Student: The target is an HPt domain-containing protein from Thiocapsa: MEPSLGSGADVEAPSQVGTSPDLSLLDLRVIAQLIEDLGRESVMELLGLFQTESDRRRCCIEAAVADGDPAAACHEAHALKGSSLTFGACKLGALALAMEQAGRRGDLEGLAVDLPTLARLTAETQAALLSVFTEDSPNRDP

The starting design is a 91-residue minibinder: KKKKKRKKKKKKEEEEEWLEKQIEELFMALRLYILLKSIVVRKIKELSGGGGGEEVEEEMVILSHALRKFRAFIKDELEDLKNRPPPPPPP

Structure prediction before any mutation:
Amino acid sequence: MEPSLGSGADVEAPSQVGTSPDLSLLDLRVIAQLIEDLGRESVMELLGLFQTESDRRRCCIEAAVADGDPAAACHEAHALKGSSLTFGACKLGALALAMEQAGRRGDLEGLAVDLPTLARLTAETQAALLSVFTEDSPNRDP
Amino acid sequence: KKKKKRKKKKKKEEEEEWLEKQIEELFMALRLYILLKSIVVRKIKELSGGGGGEEVEEEMVILSHALRKFRAFIKDELEDLKNRPPPPPPP
């Protein structure tokens, strides 16, 4: 007579089940206005471009830090800040601003410490942005 | 004639750079549109709340039309980027 101790714990893993995008990363008013003005399809396409752009800027920041070039990191972070704010990615924009300032100060150590957070926040921001468009697509099928 | 072979890699990088610049410019235009819209919407609310005259009605139409043209410009640029390969770098 052993009670089954796996049933309750395995069934309740809220941290795993429904890994929800973190919408607190976004200013949803910006996204909603874009959709109202341009339409969902156009905004989805713009977000595809943003996904490519934000990944590229992240990689460029990483390369600038590896090259010991804080001025280049500053420049790339400035661009990432601008595109992030355009889509309401306010938390990514805030990190990009902080990294821009660190690059302006020549603080390569601070930039290097922030690189893992930048990679994670960039991915989480992209997921959050895409979730705005997928949750209202109940069933798209033939 | 042969000096251009080693620039093929730089030419590809220039084409990617051109595309990245076009995307950046599109995002800047979009950011400007968002700002301008907030200003225009506030102005239209002020005009409509003050009871209209002929000049007030005309100003509201002009402002609304400018916003529509800006939206159309952004959508046209987005469509162009979607459907075109980047042109070769100009001189």

How does it sit?

Tutor: Two binder helices lie against a largely helical surface. On the first, Phe27 packs among target Leu49, Phe50, Glu53, Ser83 and Phe87. On the second, Leu78 meets target Ser42, Glu45 and Leu46. Salt bridges flank these contacts. All structures and outcomes here are computed, with none confirmed by experiment.

Student: Binder Glu20 and Lys82 form salt bridges with target Arg56 and Glu45, and Ile34 packs on target Leu34. What about tryptophan in place of Glu20, alanine in place of Ile34 and proline in place of Lys82?

Tutor: Predicted affinity is far lower, with no reliable pose. Both bridging charges disappear, and proline may disrupt the second helix.

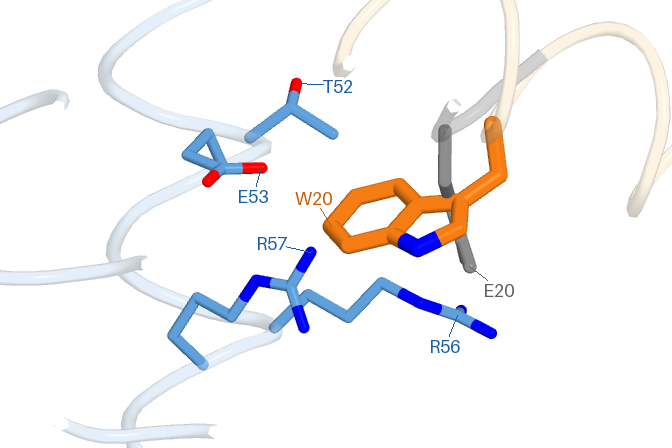
Tryptophan in place of Glu20 near target Arg56 and Arg57, with the old side chain gray, the new orange and target residues blue. The close-ups each come from a single predicted structure, whose polar contacts are dashed; the text goes by what most predictions agree on, which may be fewer bonds.

Student: Leucine in place of Ile34, leucine in place of Lys75 and tyrosine in place of Leu78? Lys75 hydrogen-bonds to target Leu38's backbone.

Tutor: Predicted binding is sharply reduced, and the placement is uncertain. Leucine cannot make that bond, and tyrosine may crowd target Leu46.

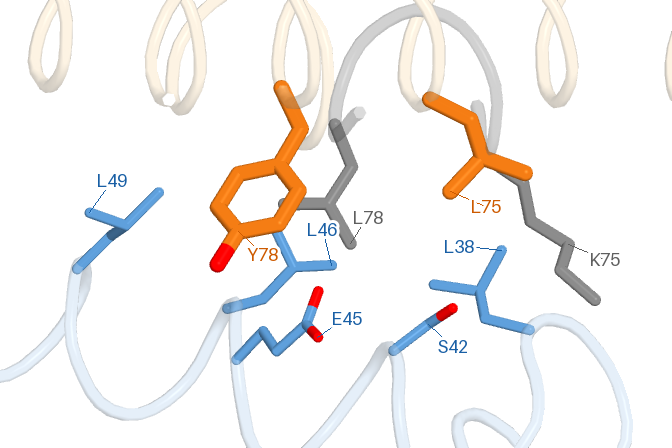
Tyrosine in place of Leu78 and leucine in place of Lys75, near target Leu38, Glu45 and Leu46.

Student: Glycine in place of Glu20, valine in place of Leu30 and isoleucine in place of Glu57? Leu30 touches target Leu34, Thr86 and Phe87; Glu57 has no steady partner.

Tutor: Predicted binding is improved, making this the best design so far. Gly20's backbone hydrogen-bonds to target Arg57, Val30 retains Thr86, and Ile57 stays uninvolved. Smaller side chains may let the helix settle differently, though no mutation is isolated.

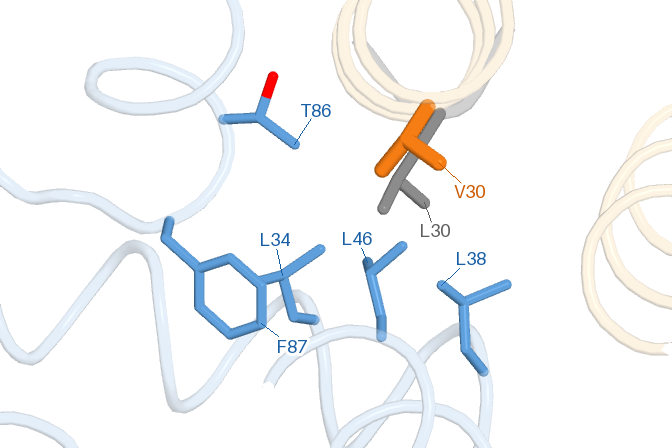
Valine in place of Leu30, near target Leu34, Thr86 and Phe87.

Student: Building on that, valine in place of Lys37 and arginine in place of Lys82? These lysines pair with target Asp37 and Glu45.

Tutor: Predicted affinity falls steeply, leaving no dependable pose. Arginine stays positive while valine is uncharged, so losing the Asp37 bridge is the likelier cause.

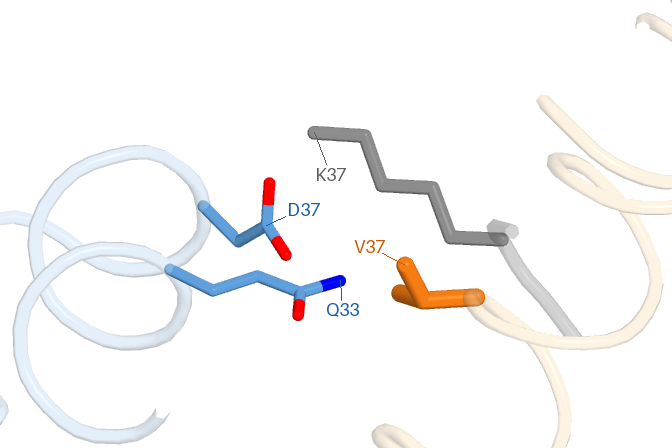
Valine in place of Lys37, near target Gln33 and Asp37.

Student: Valine in place of Glu24, histidine in place of Arg31 and methionine in place of Lys82? Glu24 pairs with target Arg57; Arg31 rests on target Leu85 and Thr86.

Tutor: Predicted affinity is lower. Val24 and His31 only graze the target, while Met82 lies against Glu45 and Leu49. That packing probably cannot replace the lost salt bridges.

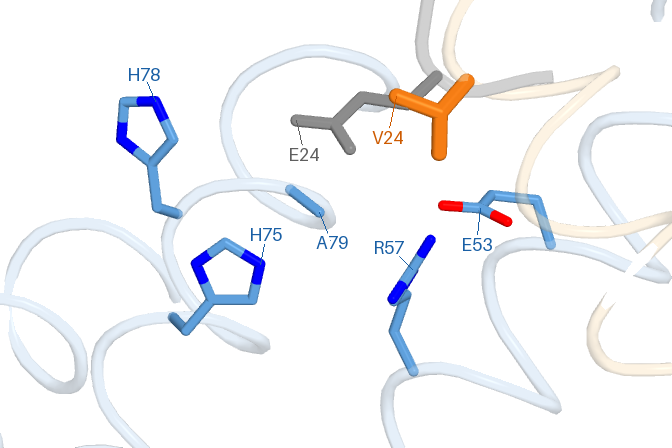
Valine in place of Glu24, near target Glu53, Arg57 and Ala79.

Student: Asparagine in place of Phe27, tryptophan in place of Lys37 and leucine in place of Lys75? They occupy the target's Phe50 pocket, pair with its Asp37 and bond to its Leu38, respectively.

Tutor: Predicted binding is greatly reduced, without a credible pose. Small, polar asparagine likely underfills the pocket, and both lysines' polar contacts are forfeited too.

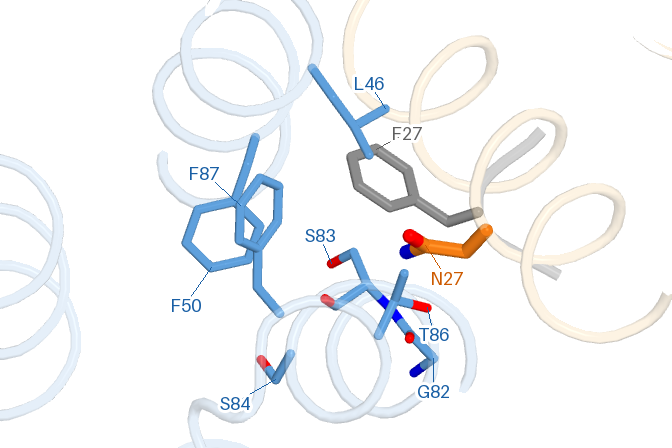
Asparagine in place of Phe27, overlaid on the earlier pose near target Phe50 and Phe87.

Student: Glutamine in place of Glu16, serine in place of Leu26 and methionine in place of Lys37? Glu16 brushes target Arg56; Leu26 packs on target Leu46.

Tutor: Predicted affinity is much lower, and the pose is unresolved. Serine offers little hydrophobic surface, and methionine lacks lysine's charge; either could matter.

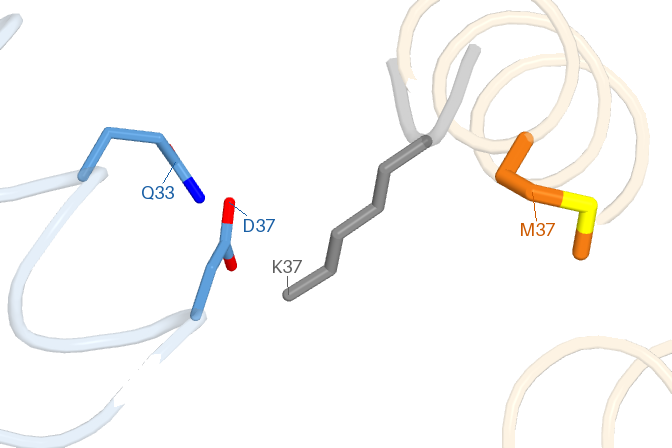
Methionine in place of Lys37, overlaid on the earlier pose near target Gln33 and Asp37.

Student: Aspartate in place of Lys21, glutamine in place of Phe27 and tyrosine in place of Leu78? Lys21 skims target Arg57; the others pack around target Leu46.

Tutor: Predicted binding drops heavily, with no trustworthy placement. Polar groups plausibly suit this hydrophobic patch poorly.

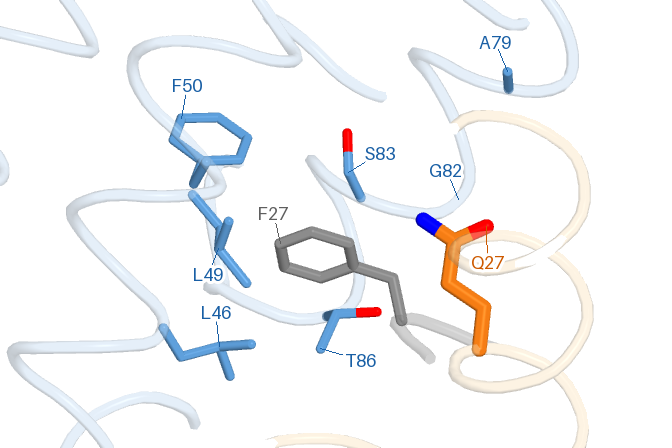
Glutamine in place of Phe27, overlaid on the earlier pose near target Leu46, Leu49 and Phe50.

Student: Histidine in place of Lys21, serine in place of Ile34 and arginine in place of Lys82? Ile34 now rests against target Asp37.

Tutor: Predicted binding is reduced. His21 has no steady partner, Ser34 hardly reaches Asp37, and Arg82 preserves the Glu45 bridge. Serine may be too small and polar here.

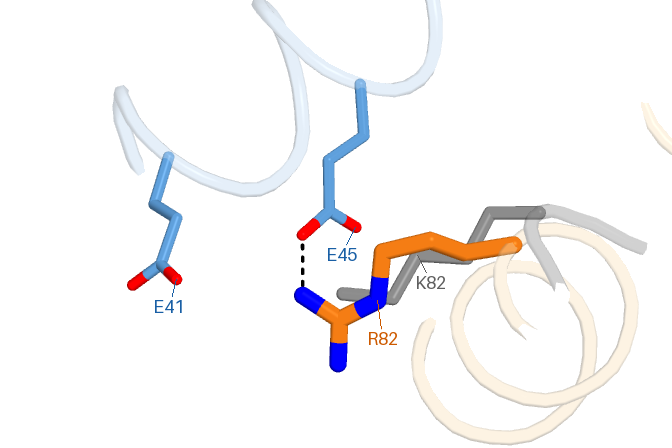
Arginine in place of Lys82, near target Glu41 and Glu45.

Student: Glutamine in place of Glu16 and leucine in place of Ile23, which touches target Glu53?

Tutor: Predicted affinity is higher, so this becomes the best design so far. Gln16 makes no lasting contact, while Leu23 adds target Leu49, and binder Arg31 bonds to target Gly82's backbone. Leucine's different branching may fit better.

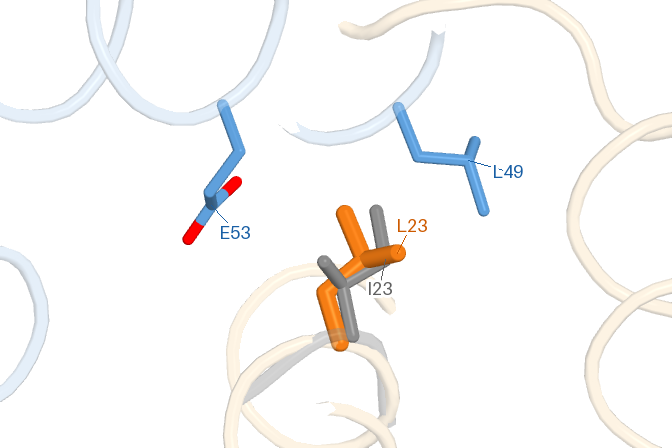
Leucine in place of Ile23, near target Leu49 and Glu53.

Student: From there, valine in place of Ile34, arginine in place of Lys43 and glutamine in place of Glu79? Ile34 contacts target Leu34 and Asp37, Lys43 has no steady partner, and Glu79 lies near target Glu45.

Tutor: Predicted binding is improved, and all three carry forward. Gln79 hydrogen-bonds to Glu45, Val34 makes only glancing contact, and Arg43 remains unengaged. Exchanging like-charge repulsion for a hydrogen bond is the likeliest explanation.

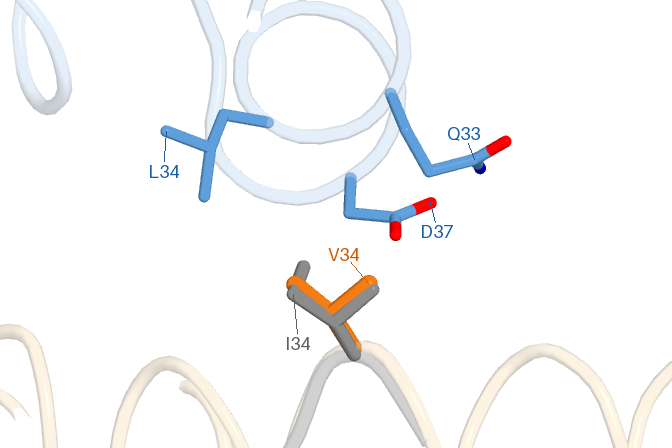
Valine in place of Ile34, near target Gln33, Leu34 and Asp37.

Student: Valine in place of Phe27 and alanine in place of Leu78, which pack on target Phe50 and Leu46, respectively?

Tutor: Predicted affinity is far lower, and no convincing pose emerges. Both remain hydrophobic, suggesting that size matters too.

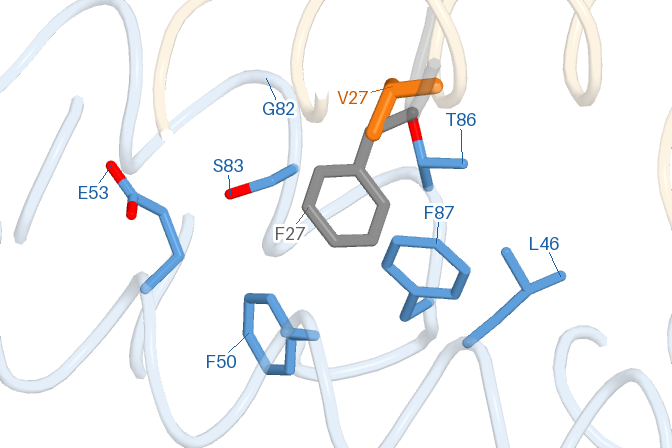
Valine in place of Phe27, near target Phe50, Ser83 and Phe87.

Student: Arginine in place of Val41, which has no steady contact, and leucine in place of Lys82, target Glu45's partner?

Tutor: Predicted binding is essentially unchanged, so neither is kept. Arg41 forms salt bridges with target Glu36 and Asp37; Leu82 packs on Glu45 and Leu49. The new bridges may offset the lost one.

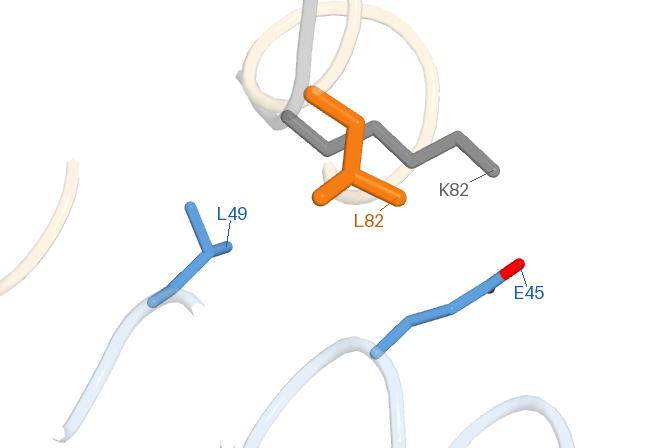
Leucine in place of Lys82, near target Glu45 and Leu49.

Student: Leucine in place of Lys82 again, with asparagine in place of Glu24, which touches target Ala79?

Tutor: Here predicted affinity is lower. Leu82 packs as before, and Asn24 scarcely reaches target Arg57 or Ala79. Nothing appears to compensate for the missing Glu45 bridge.

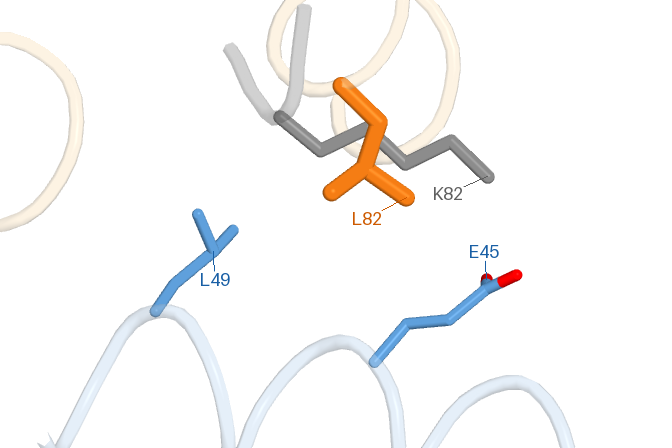
Leucine in place of Lys82, beside target Glu45 and Leu49.

Student: Methionine in place of Leu23 and arginine in place of Lys37? Leu23 meets target Leu49 and Glu53; Lys37 pairs with target Asp37.

Tutor: Predicted binding is reduced. Both replacements keep those partners, so the contacts don't explain it.

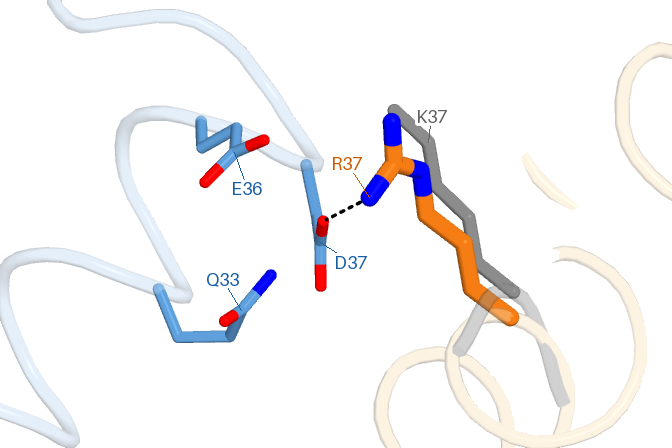
Arginine in place of Lys37, near target Gln33, Glu36 and Asp37.

Student: Glutamate in place of Lys82, leucine in place of Pro86 and alanine in place of Pro89? These loop prolines touch target Thr52 and Cys59.

Tutor: Predicted affinity is lower. Leu86 and Ala89 keep those contacts, Ala89 adding target Arg56, but Glu82 only brushes Glu45 and Leu49. A salt bridge has probably become a repulsion.

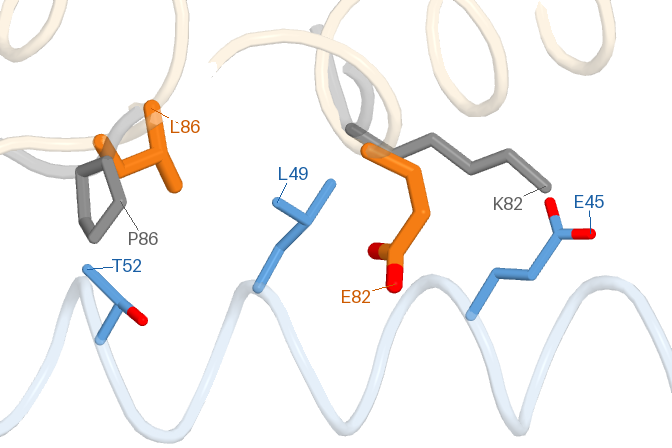
Glutamate in place of Lys82 and leucine in place of Pro86, near target Glu45, Leu49 and Thr52.

Student: Which design is best overall?

Tutor: The one combining Gln16, Gly20, Leu23, Val30, Val34, Arg43, Ile57 and Gln79, with a confident modelled interface and predicted affinity far higher than at the start: KKKKKRKKKKKKEEEQEWLGKQLEELFMAVRLYVLLKSIVVRRIKELSGGGGGEEVIEEMVILSHALRKFRAFIKDELQDLKNRPPPPPPP

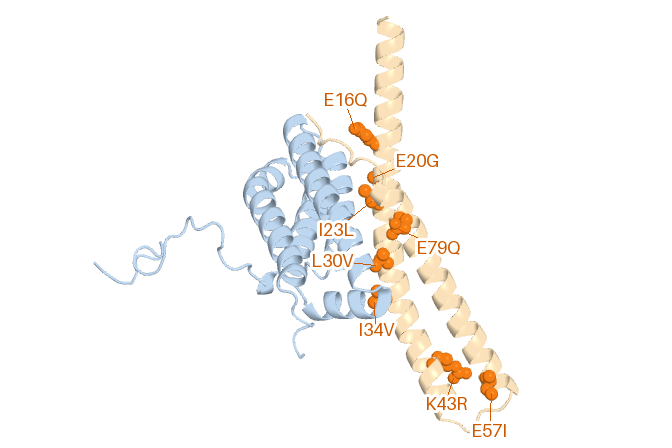
The final complex, target pale blue and binder pale orange, with side chains that differ from the start as orange spheres.

Student: What does this target want from a binder?

Tutor: The predictions favor a hydrophobic center: binder Phe27 in the Phe50 pocket, Leu23 on Leu49, and Leu26, Val30 and Leu78 around Leu46. At the edges, they favor binder Lys37 facing Asp37, Lys82 and neutral Gln79 facing Glu45, and Arg31 bonding to Gly82 and Thr86. Although the mutations came in groups, the predictions argue against shrinking Phe27 or Leu78 or making either polar, removing Lys37's charge, and placing acidic side chains beside target Glu45.